The target is a Mur ligase C-terminal domain-containing protein from Bacteroidota. The binding site spans strands, helices and loops, with hydrophobic side chains lying among charged ones.

Target sequence: MTHNADSTVYTDFAHAPSKVMATLAAIKEQNSGKHIIACLELHTYSSLSPNFLPQYKNTLNLADKAIVFYSKHASEIKRLETLKDHEIKSAFNRADLVVAKTKEDLETFFGFRLNNTIVVFMSSGNFDNLDIKKLSATIIN

The starting binder was a nanobody: QVQLQESGGGLVQAGGSLRLSCAASGSISGINWETWYRQAPGKQREWVATMTRDGLKDYASSVEGRFTLSRDNAKNTVYLQMNSLKPEDTAVYYCNLFDSSGDYWGQGTQVTVSS

The predicted pose of the binder on its target:
């Protein structure tokens, strides 16, 4: 049996904690045996708040790899104090969570072909104008 | 296909150093994440450190300042340099590599730190 380049990129407006968890559960159920990478943008006033952030506890645990996109730009526009990486990791209860801060970080993470992999971009925003169509083409090809 | 070979574990006195290696056969240019975990007897597996393709390095607070990730592209090998070792660092250390073809784990290498 040869290696299979059967990968899929999902985009979803799920950004609230319960919606993020439900989206990953549905994707995992539909894609048994595939490696799941979740990428969630923290974009709203609520999700950027230290008091609300703990509601994300365990919401990403069904993903094999998890990235949270947390742009300094979004915090500055909303005049919120900048969250530290360890605060984000603690809130999600996932120490190996990767915190991405620029769209260039995401372009580098996803700048190559993936096999047998599901990538899920979850956001109410657009990851600082990330070209998800271009990344999807690279991931699949 | 990526194949992993871990090495560099062993017995060391407290305050000493070890360098763990994780050699990836096949295409190292496809490696997206290198992650190290450890598991002491009777404990849950603990995250130690991550290095991503873009060069981001992140460490658990228990090892920050003492452990350093590095990569030698000429040897297709990634390293965990462990300095100022403590008895609490005693564990089996596992390398996890994610590349374009999948998610791979080493068999683990024992690190034992004596007082």
């Amino acid at each position: 049996m040869t290696h299979n380049a059967d990968s899929t990129v999902y985009t979803d407006f799920a950004h609230a904690p319960s919606k993020v968890m439900a989206t990953l559960a549905a994707i995992k159920e539909q894609n048994s045996g595939k490696h799941i990478i979740a990428c969630l943008e923290l974009h709203t006033y609520s999700s950027l708040s230290p008091n609300f952030l703990p509601q994300y506890k365990n919401t990403l645990n069904l993903a094999d790899k998890a990235i949270v996109f947390y742009s300094k730009h979004a915090s500055e526009i909303k005049r919120l104090e900048t969250l530290k990486d360890h605060e984000i990791k603690s809130a999600f209860n996932r120490a190996d969570l990767v915190v991405a801060k620029t769209k260039e970080d995401l372009e580098t993470f996803f700048g190559f072909r993936l096999n047998n992999t599901i990538v899920v971009f979850m956001s109410s925003g657009n990851f600082d104008n990330l070209d998800i169509k271009k990344l999807s083409a690279t991931i699949i090809n | 296909q990526v194949q992993l070979q871990e090495s560099g574990g062993g017995l060391v006195q407290a305050g000493g150093s070890l360098r763990l290696s994780c050699a990836a056969s096949g295409s190292i240019s496809g490696i997206n994440w290198e992650t190290w975990y450890r598991q002491a007897p009777g404990k849950q597996r603990e995250w130690v450190a991550t290095m991503t393709r873009d060069g981001l390095k992140d460490y658990a607070s228990s090892v920050e300042g003492r452990f350093t990730l590095s990569r030698d592209n000429a040897k297709n090998t990634v390293y965990l340099q462990m300095n100022s070792l403590k008895p609490e660092d005693t564990a089996v250390y596992y390398c996890n590599l994610f590349d374009s073809s999948g998610d791979y784990w080493g068999q683990g290498t024992q690190v034992t730190v004596s007082s």

Residues are numbered sequentially along each chain, not by an antibody scheme. All structures and changes in binding described here were computed, not measured.

## Mutant 1: positions 32 and 98

N32E in CDR1 and F98L in CDR3 lowered computed binding. Originally, Asn32 rested on target Phe112, and Phe98 sat against target His35, Ile37, Lys65 and Leu114. Leucine may fill that space less well, but the mutant had no reliable pose to inspect.

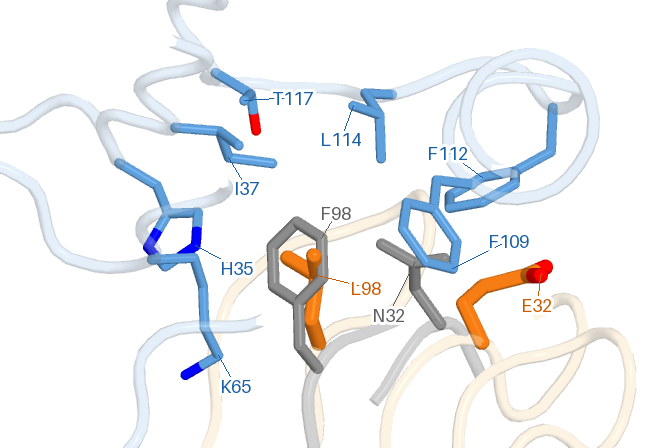
F98L and N32E near target His35, Ile37 and Phe112, with old side chains gray, new ones orange and target residues blue. The close-ups each come from a single predicted structure, whose polar contacts are dashed; a bond that most other predictions lack is treated as absent in the text.

## Mutant 2: positions 58 and 100

With D58T in CDR2 and S100P in CDR3, the modelled interface deteriorated sharply, and its geometry became uncertain. Asp58 had formed a salt bridge with target Lys89, and Ser100 a backbone hydrogen bond with target Asn115. Threonine lacks the charge, and proline restricts the backbone.

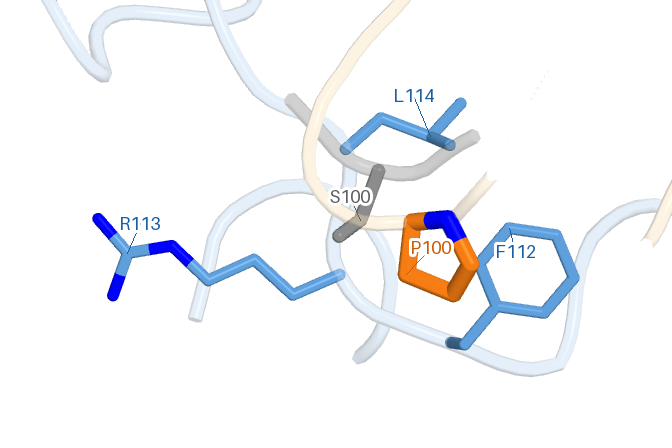
S100P beside target Phe112, Arg113 and Leu114.

## Mutant 3: two tyrosines

W33Y in CDR1 and D54Y in CDR2 badly underperformed in silico, yielding no convincing complex. Losing Asp54 might have eased repulsion from target Asp105, but tyrosine offers less surface than Trp33 had laid against target Lys65, Ile67 and Val98.

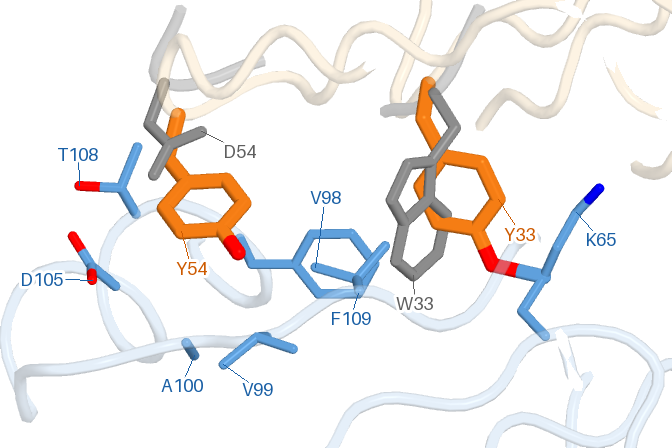
D54Y and W33Y near target Lys65, Val98 and Asp105.

## Mutant 4: all three loops

N32R, T52S, S100T and D103N were expected to hurt greatly. The old residues had touched target Phe109, Phe112 and His35, and Asp103 had paired its charge with target Lys65, which asparagine cannot do. Without a dependable pose, the cause stayed open.

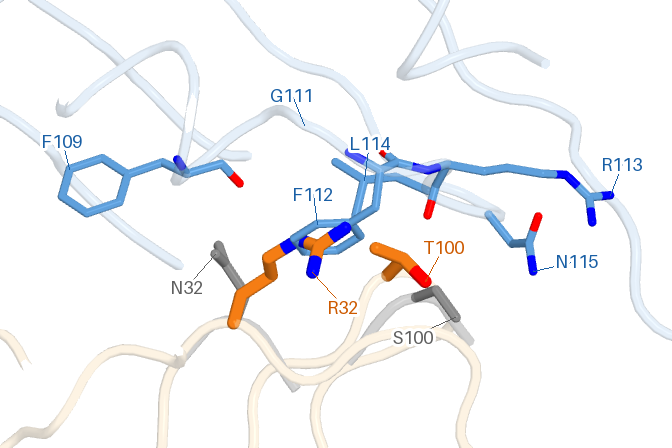
S100T and N32R laid onto the earlier pose, near target Phe112 and Asn115.

## Mutant 5: positions 52 and 53

T52L and R53I, both in CDR2, raised computed binding substantially. Leu52 kept threonine's contact with target Phe109 and also reached target Val98, while Ile53 took over from arginine against target Phe112. Nonpolar side chains plausibly suited these greasy partners, though neither replacement was tested alone. This mutant became the current lead.

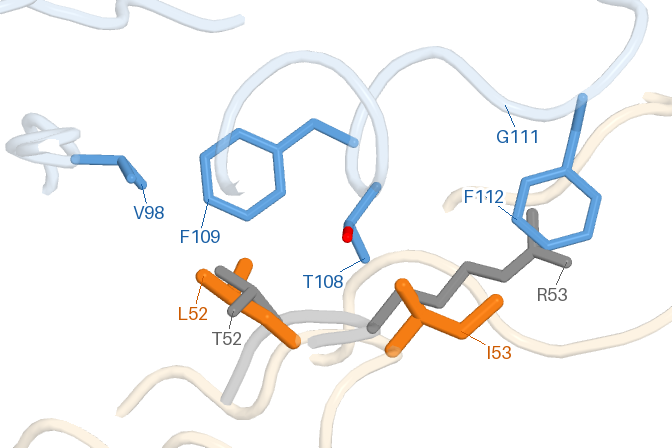
T52L and R53I with target Val98, Phe109 and Phe112.

## Mutant 6: positions 33, 52, 58 and 100

W33K, L52P, D58G and S100M made a design far inferior by the score, with no trustworthy placement on the target. It gave up the tryptophan and leucine that had covered target Val98, along with the charge facing target Lys89. Any of these losses could have mattered.

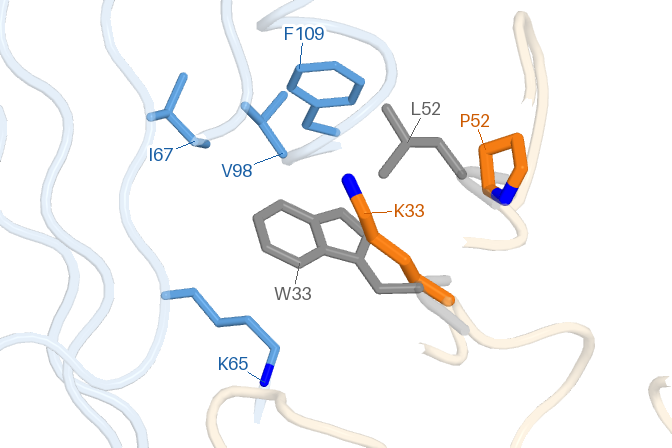
W33K and L52P laid onto the earlier pose, near target Lys65, Val98 and Phe109.

## Mutant 7: positions 53 and 58

I53S with D58L outperformed the current lead in silico and replaced it. Ser53 let go of target Phe112, while Leu58 traded the salt bridge to target Lys89 for packing against Phe109.

The pose also shifted. Binder Ile31 now met target Phe112, and binder Trp33 left target Ile67 and Val98 to touch Ile37 and hydrogen-bond to the Phe109 backbone. Binder Tyr37 lost its hydrogen bond to target Asp96. The gain may reflect this whole rearrangement.

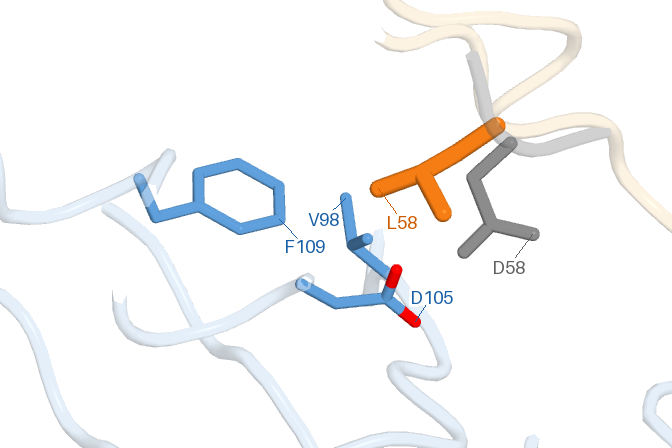
D58L near target Val98, Asp105 and Phe109, with the old binder laid onto the new pose.

## Mutant 8: three phenylalanines and an alanine

After W33F, L56F, L58F and S100A, computed binding fell steeply and no clear pose emerged. Trp33 had been nestled among target Ile37, Lys65, Phe109, Phe110 and Phe112. Phenylalanine is smaller and lacks the ring NH that can donate a hydrogen bond, one possible contribution to the drop.

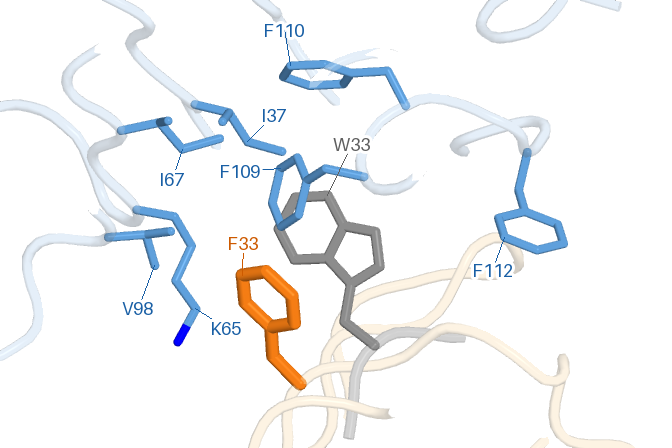
W33F among target Ile37, Phe109, Phe110 and Phe112.

## Mutant 9: positions 56 and 98

L56A and F98Y were predicted to hurt considerably. Leu56 in CDR2 had leaned on target Asp105 and Thr108, whereas alanine only grazed Thr108. Tyr98 gained a hydrogen bond to target Thr117 but lost Leu114. Binder Ile31, Trp33 and Ser100 shed contacts too, so the new bond apparently could not offset the losses.

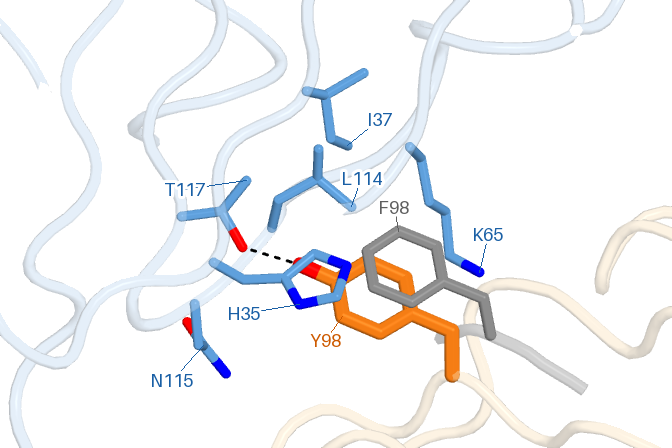
F98Y with target His35, Leu114 and Thr117.

## Mutant 10: positions 30 and 56 to 58

The modelled interface deteriorated heavily with G30S, L56K, K57T and L58T. Gly30 and Lys57 had no lasting partners, but the leucines had covered target Asp105, Thr108 and Phe109. Less nonpolar cover on that helix is a possible cause, although the pose was too uncertain to tell.

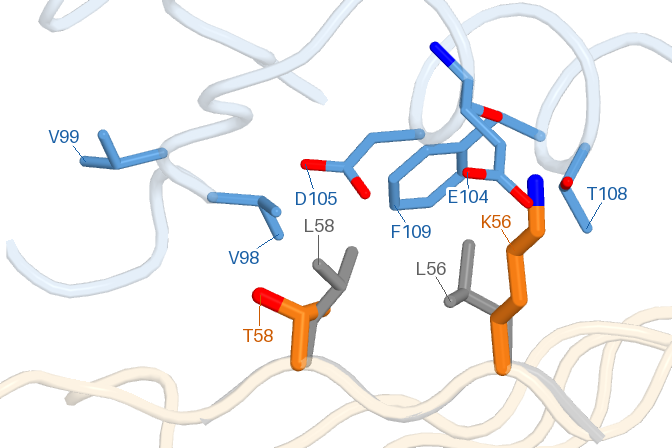
L58T and L56K laid onto the earlier pose, near target Asp105, Thr108 and Phe109.

## Mutant 11: positions 31, 54, 56 and 57

I31A, D54K, L56K and K57T improved the modelled interface, and all were carried forward. Lys56 preserved leucine's packing, extended it to target Glu104 and formed a salt bridge with Asp105. A long, positive side chain seems suited to this acidic stretch, though its effect was not isolated. Ala31 still touched target Phe112, Lys54 gave up aspartate's hydrogen bond to target Thr108, and Thr57 stayed disengaged.

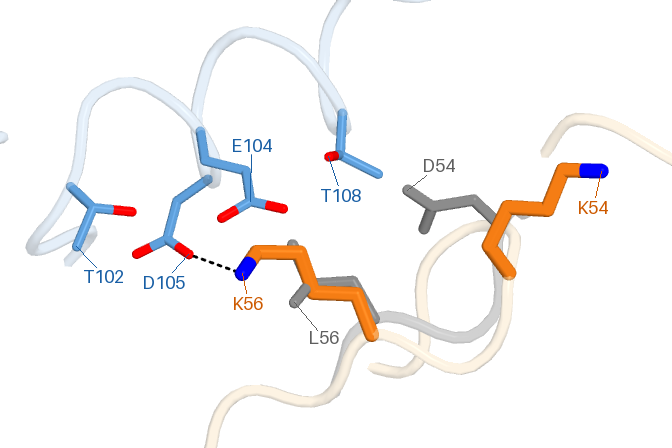
L56K and D54K near target Glu104, Asp105 and Thr108.

## Mutant 12: positions 59 and 100

Y59L and S100R left computed binding about level, and the current lead stood. Either residue at position 59 merely brushed target Asp85. Arg100 exchanged the backbone hydrogen bond to target Asn115 for glancing contacts along that loop.

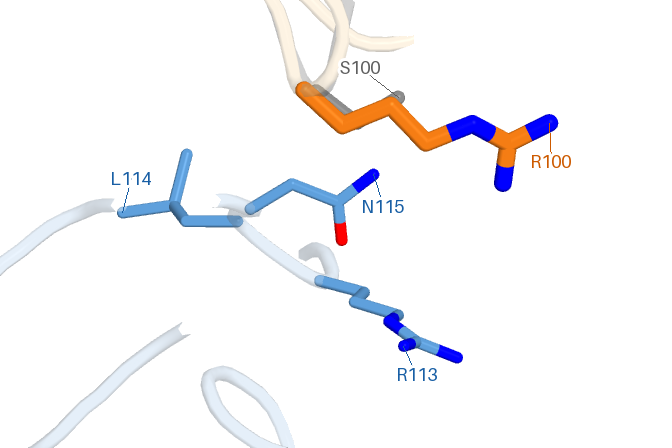
S100R beside target Arg113, Leu114 and Asn115.

## Mutant 13: positions 52 and 100

Pairing L52F with S100R proved inferior by the score. Phe52 touched target Thr108 and Phe109 as leucine had, and Arg100 bonded to target Asn115 through the backbone, but binder Trp33 lost target Ile37. Since S100R had just been tolerated, crowding by the new ring is a reasonable suspicion.

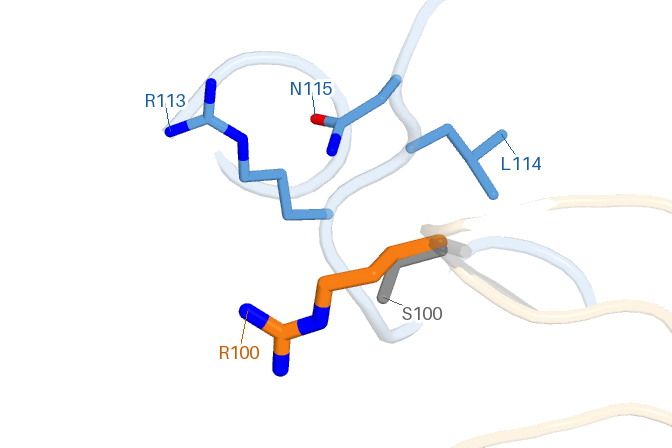
S100R with target Arg113, Leu114 and Asn115.

## Mutant 14: positions 30, 52, 53 and 58

G30S, L52A, S53I and L58T roughly tied the current lead in silico and were not kept. Ala52 still reached target Thr108 and Phe109, Ile53 added packing on target Gly111 and Phe112, and Ser30 remained free. Thr58 swapped its packing for a hydrogen bond to target Asp105, against which binder Lys56 no longer packed. With a new backbone hydrogen bond from binder Tyr59 to target Lys101, gains and losses may have cancelled.

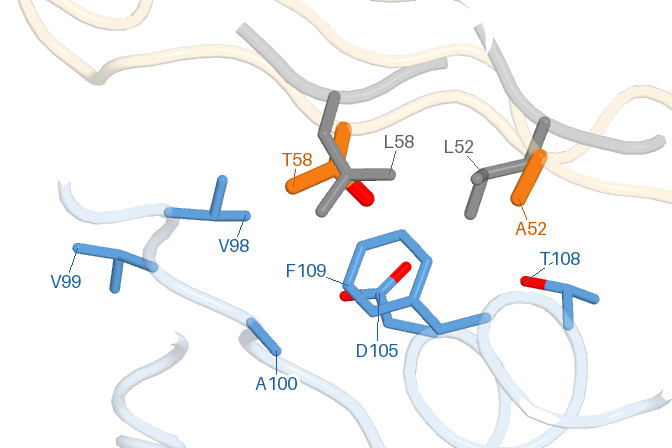
L58T and L52A near target Asp105, Thr108 and Phe109.

## Mutant 15: positions 58 and 59

L58F and Y59I sent computed binding far down. Phe58 added target Thr108 to leucine's partners, while Ile59 lost a faint contact with target Asp85. Elsewhere, binder Gln44, Trp47 and Lys56 lost interactions with target Ala95, Lys89 and Asp105, respectively, perhaps because the bulkier ring nudged the nanobody.

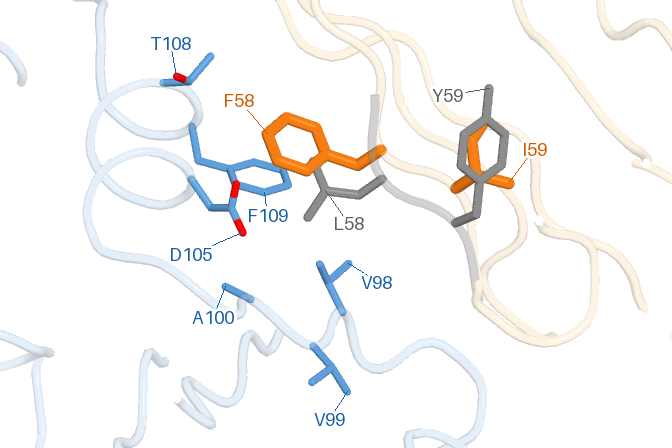
L58F and Y59I with target Asp105, Thr108 and Phe109.

## Mutant 16: positions 50, 58, 96 and 98

T50L, L58I, N96E and F98Y underperformed severely in silico, and the binder could not be placed with confidence. Asn96 in CDR3 had hydrogen-bonded to target Lys65, which binder Phe98 also touched. Altering both may have disturbed that fit, but the CDR2 changes near target Phe109 could also be responsible.

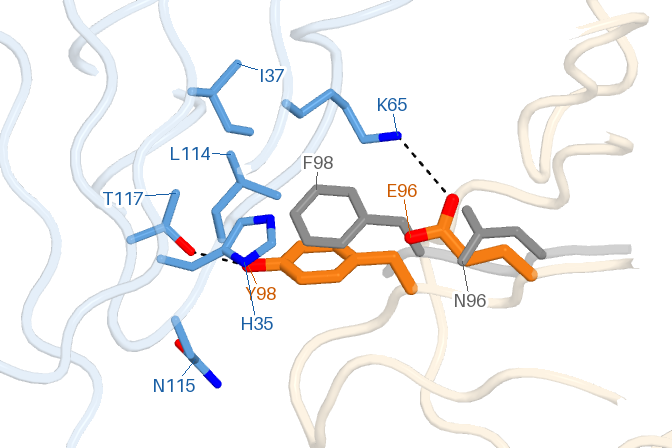
F98Y and N96E near target His35, Ile37 and Lys65.

## Mutant 17: positions 50 and 53

T50E with S53T was markedly inferior by the score. Both CDR2 positions had only skimmed the target. Now Glu50 formed a salt bridge with target Lys65, and Thr53 bonded to the backbone of target Thr108. However, binder Asn96 lost its bond to Lys65, and binder Trp33 and Gln44 parted from target Phe110 and Ala95. The new interactions may have displaced more valuable ones.

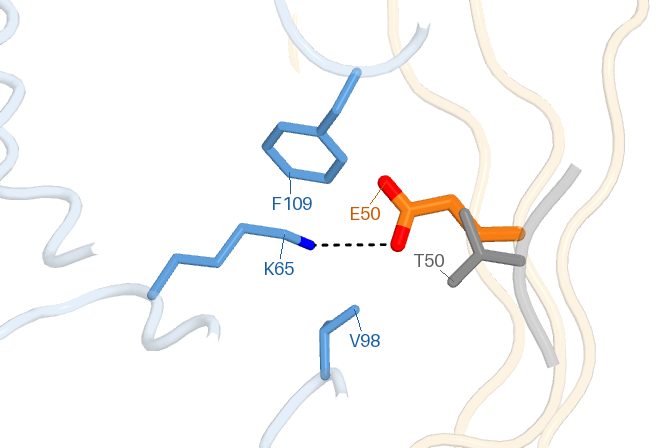
T50E beside target Lys65, Val98 and Phe109.

## Mutant 18: positions 56 and 103

K56Q and D103N caused a large fall in computed binding. Salt bridges to target Asp105 and Lys65 gave way to hydrogen bonds with target Thr108 and Lys65, and binder Leu58 slipped off Asp105. Neutral amides seemingly could not stand in for charge at one or both positions.

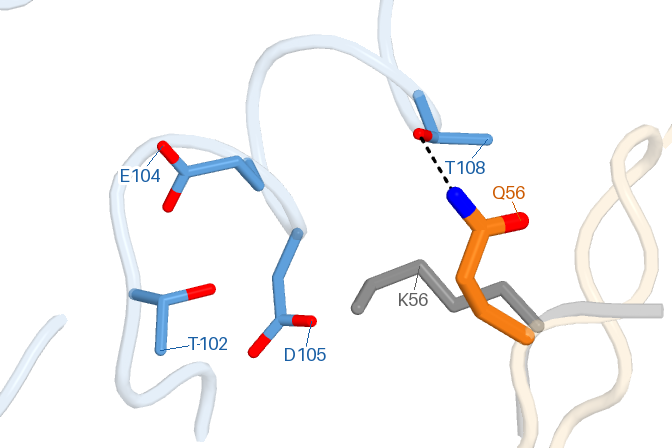
K56Q near target Glu104, Asp105 and Thr108.

## What the predictions favor

The best design was mutant 11, with computed binding far above the start. It carried I31A, T52L, R53S, D54K, L56K, K57T and D58L.

Final sequence: QVQLQESGGGLVQAGGSLRLSCAASGSISGANWETWYRQAPGKQREWVATMLSKGKTLYASSVEGRFTLSRDNAKNTVYLQMNSLKPEDTAVYYCNLFDSSGDYWGQGTQVTVSS

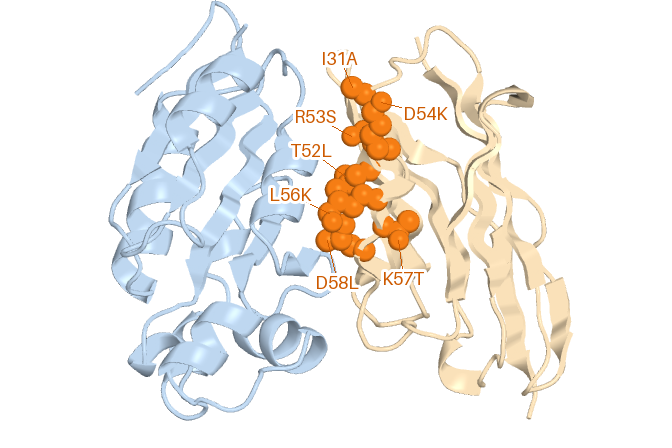
The final complex, with the target pale blue, the binder pale orange and side chains that differ from the start as orange spheres.

The predictions favor an aromatic core: binder Trp33 against target Ile37, Phe109, Phe110 and Phe112, and binder Phe98 against target His35, Ile37 and Leu114. Every mutant that altered either fared worse, though always with other replacements present. Beside target Phe109, they favor leucines at binder positions 52 and 58, with smaller residues tolerated in one combination.

Around that core, they favor complementary charges, with binder Lys56 facing target Asp105, and binder Asp103, supported by neutral Asn96, facing target Lys65. Framework residues Gln44 to Trp47 hold the target loop around Ala95, largely through backbone hydrogen bonds.

The changes to avoid, on this evidence, are phenylalanine at binder positions 52 or 58, prolines in the contacting loops, neutralizing both salt bridges, and new polar contacts that come at the cost of existing packing.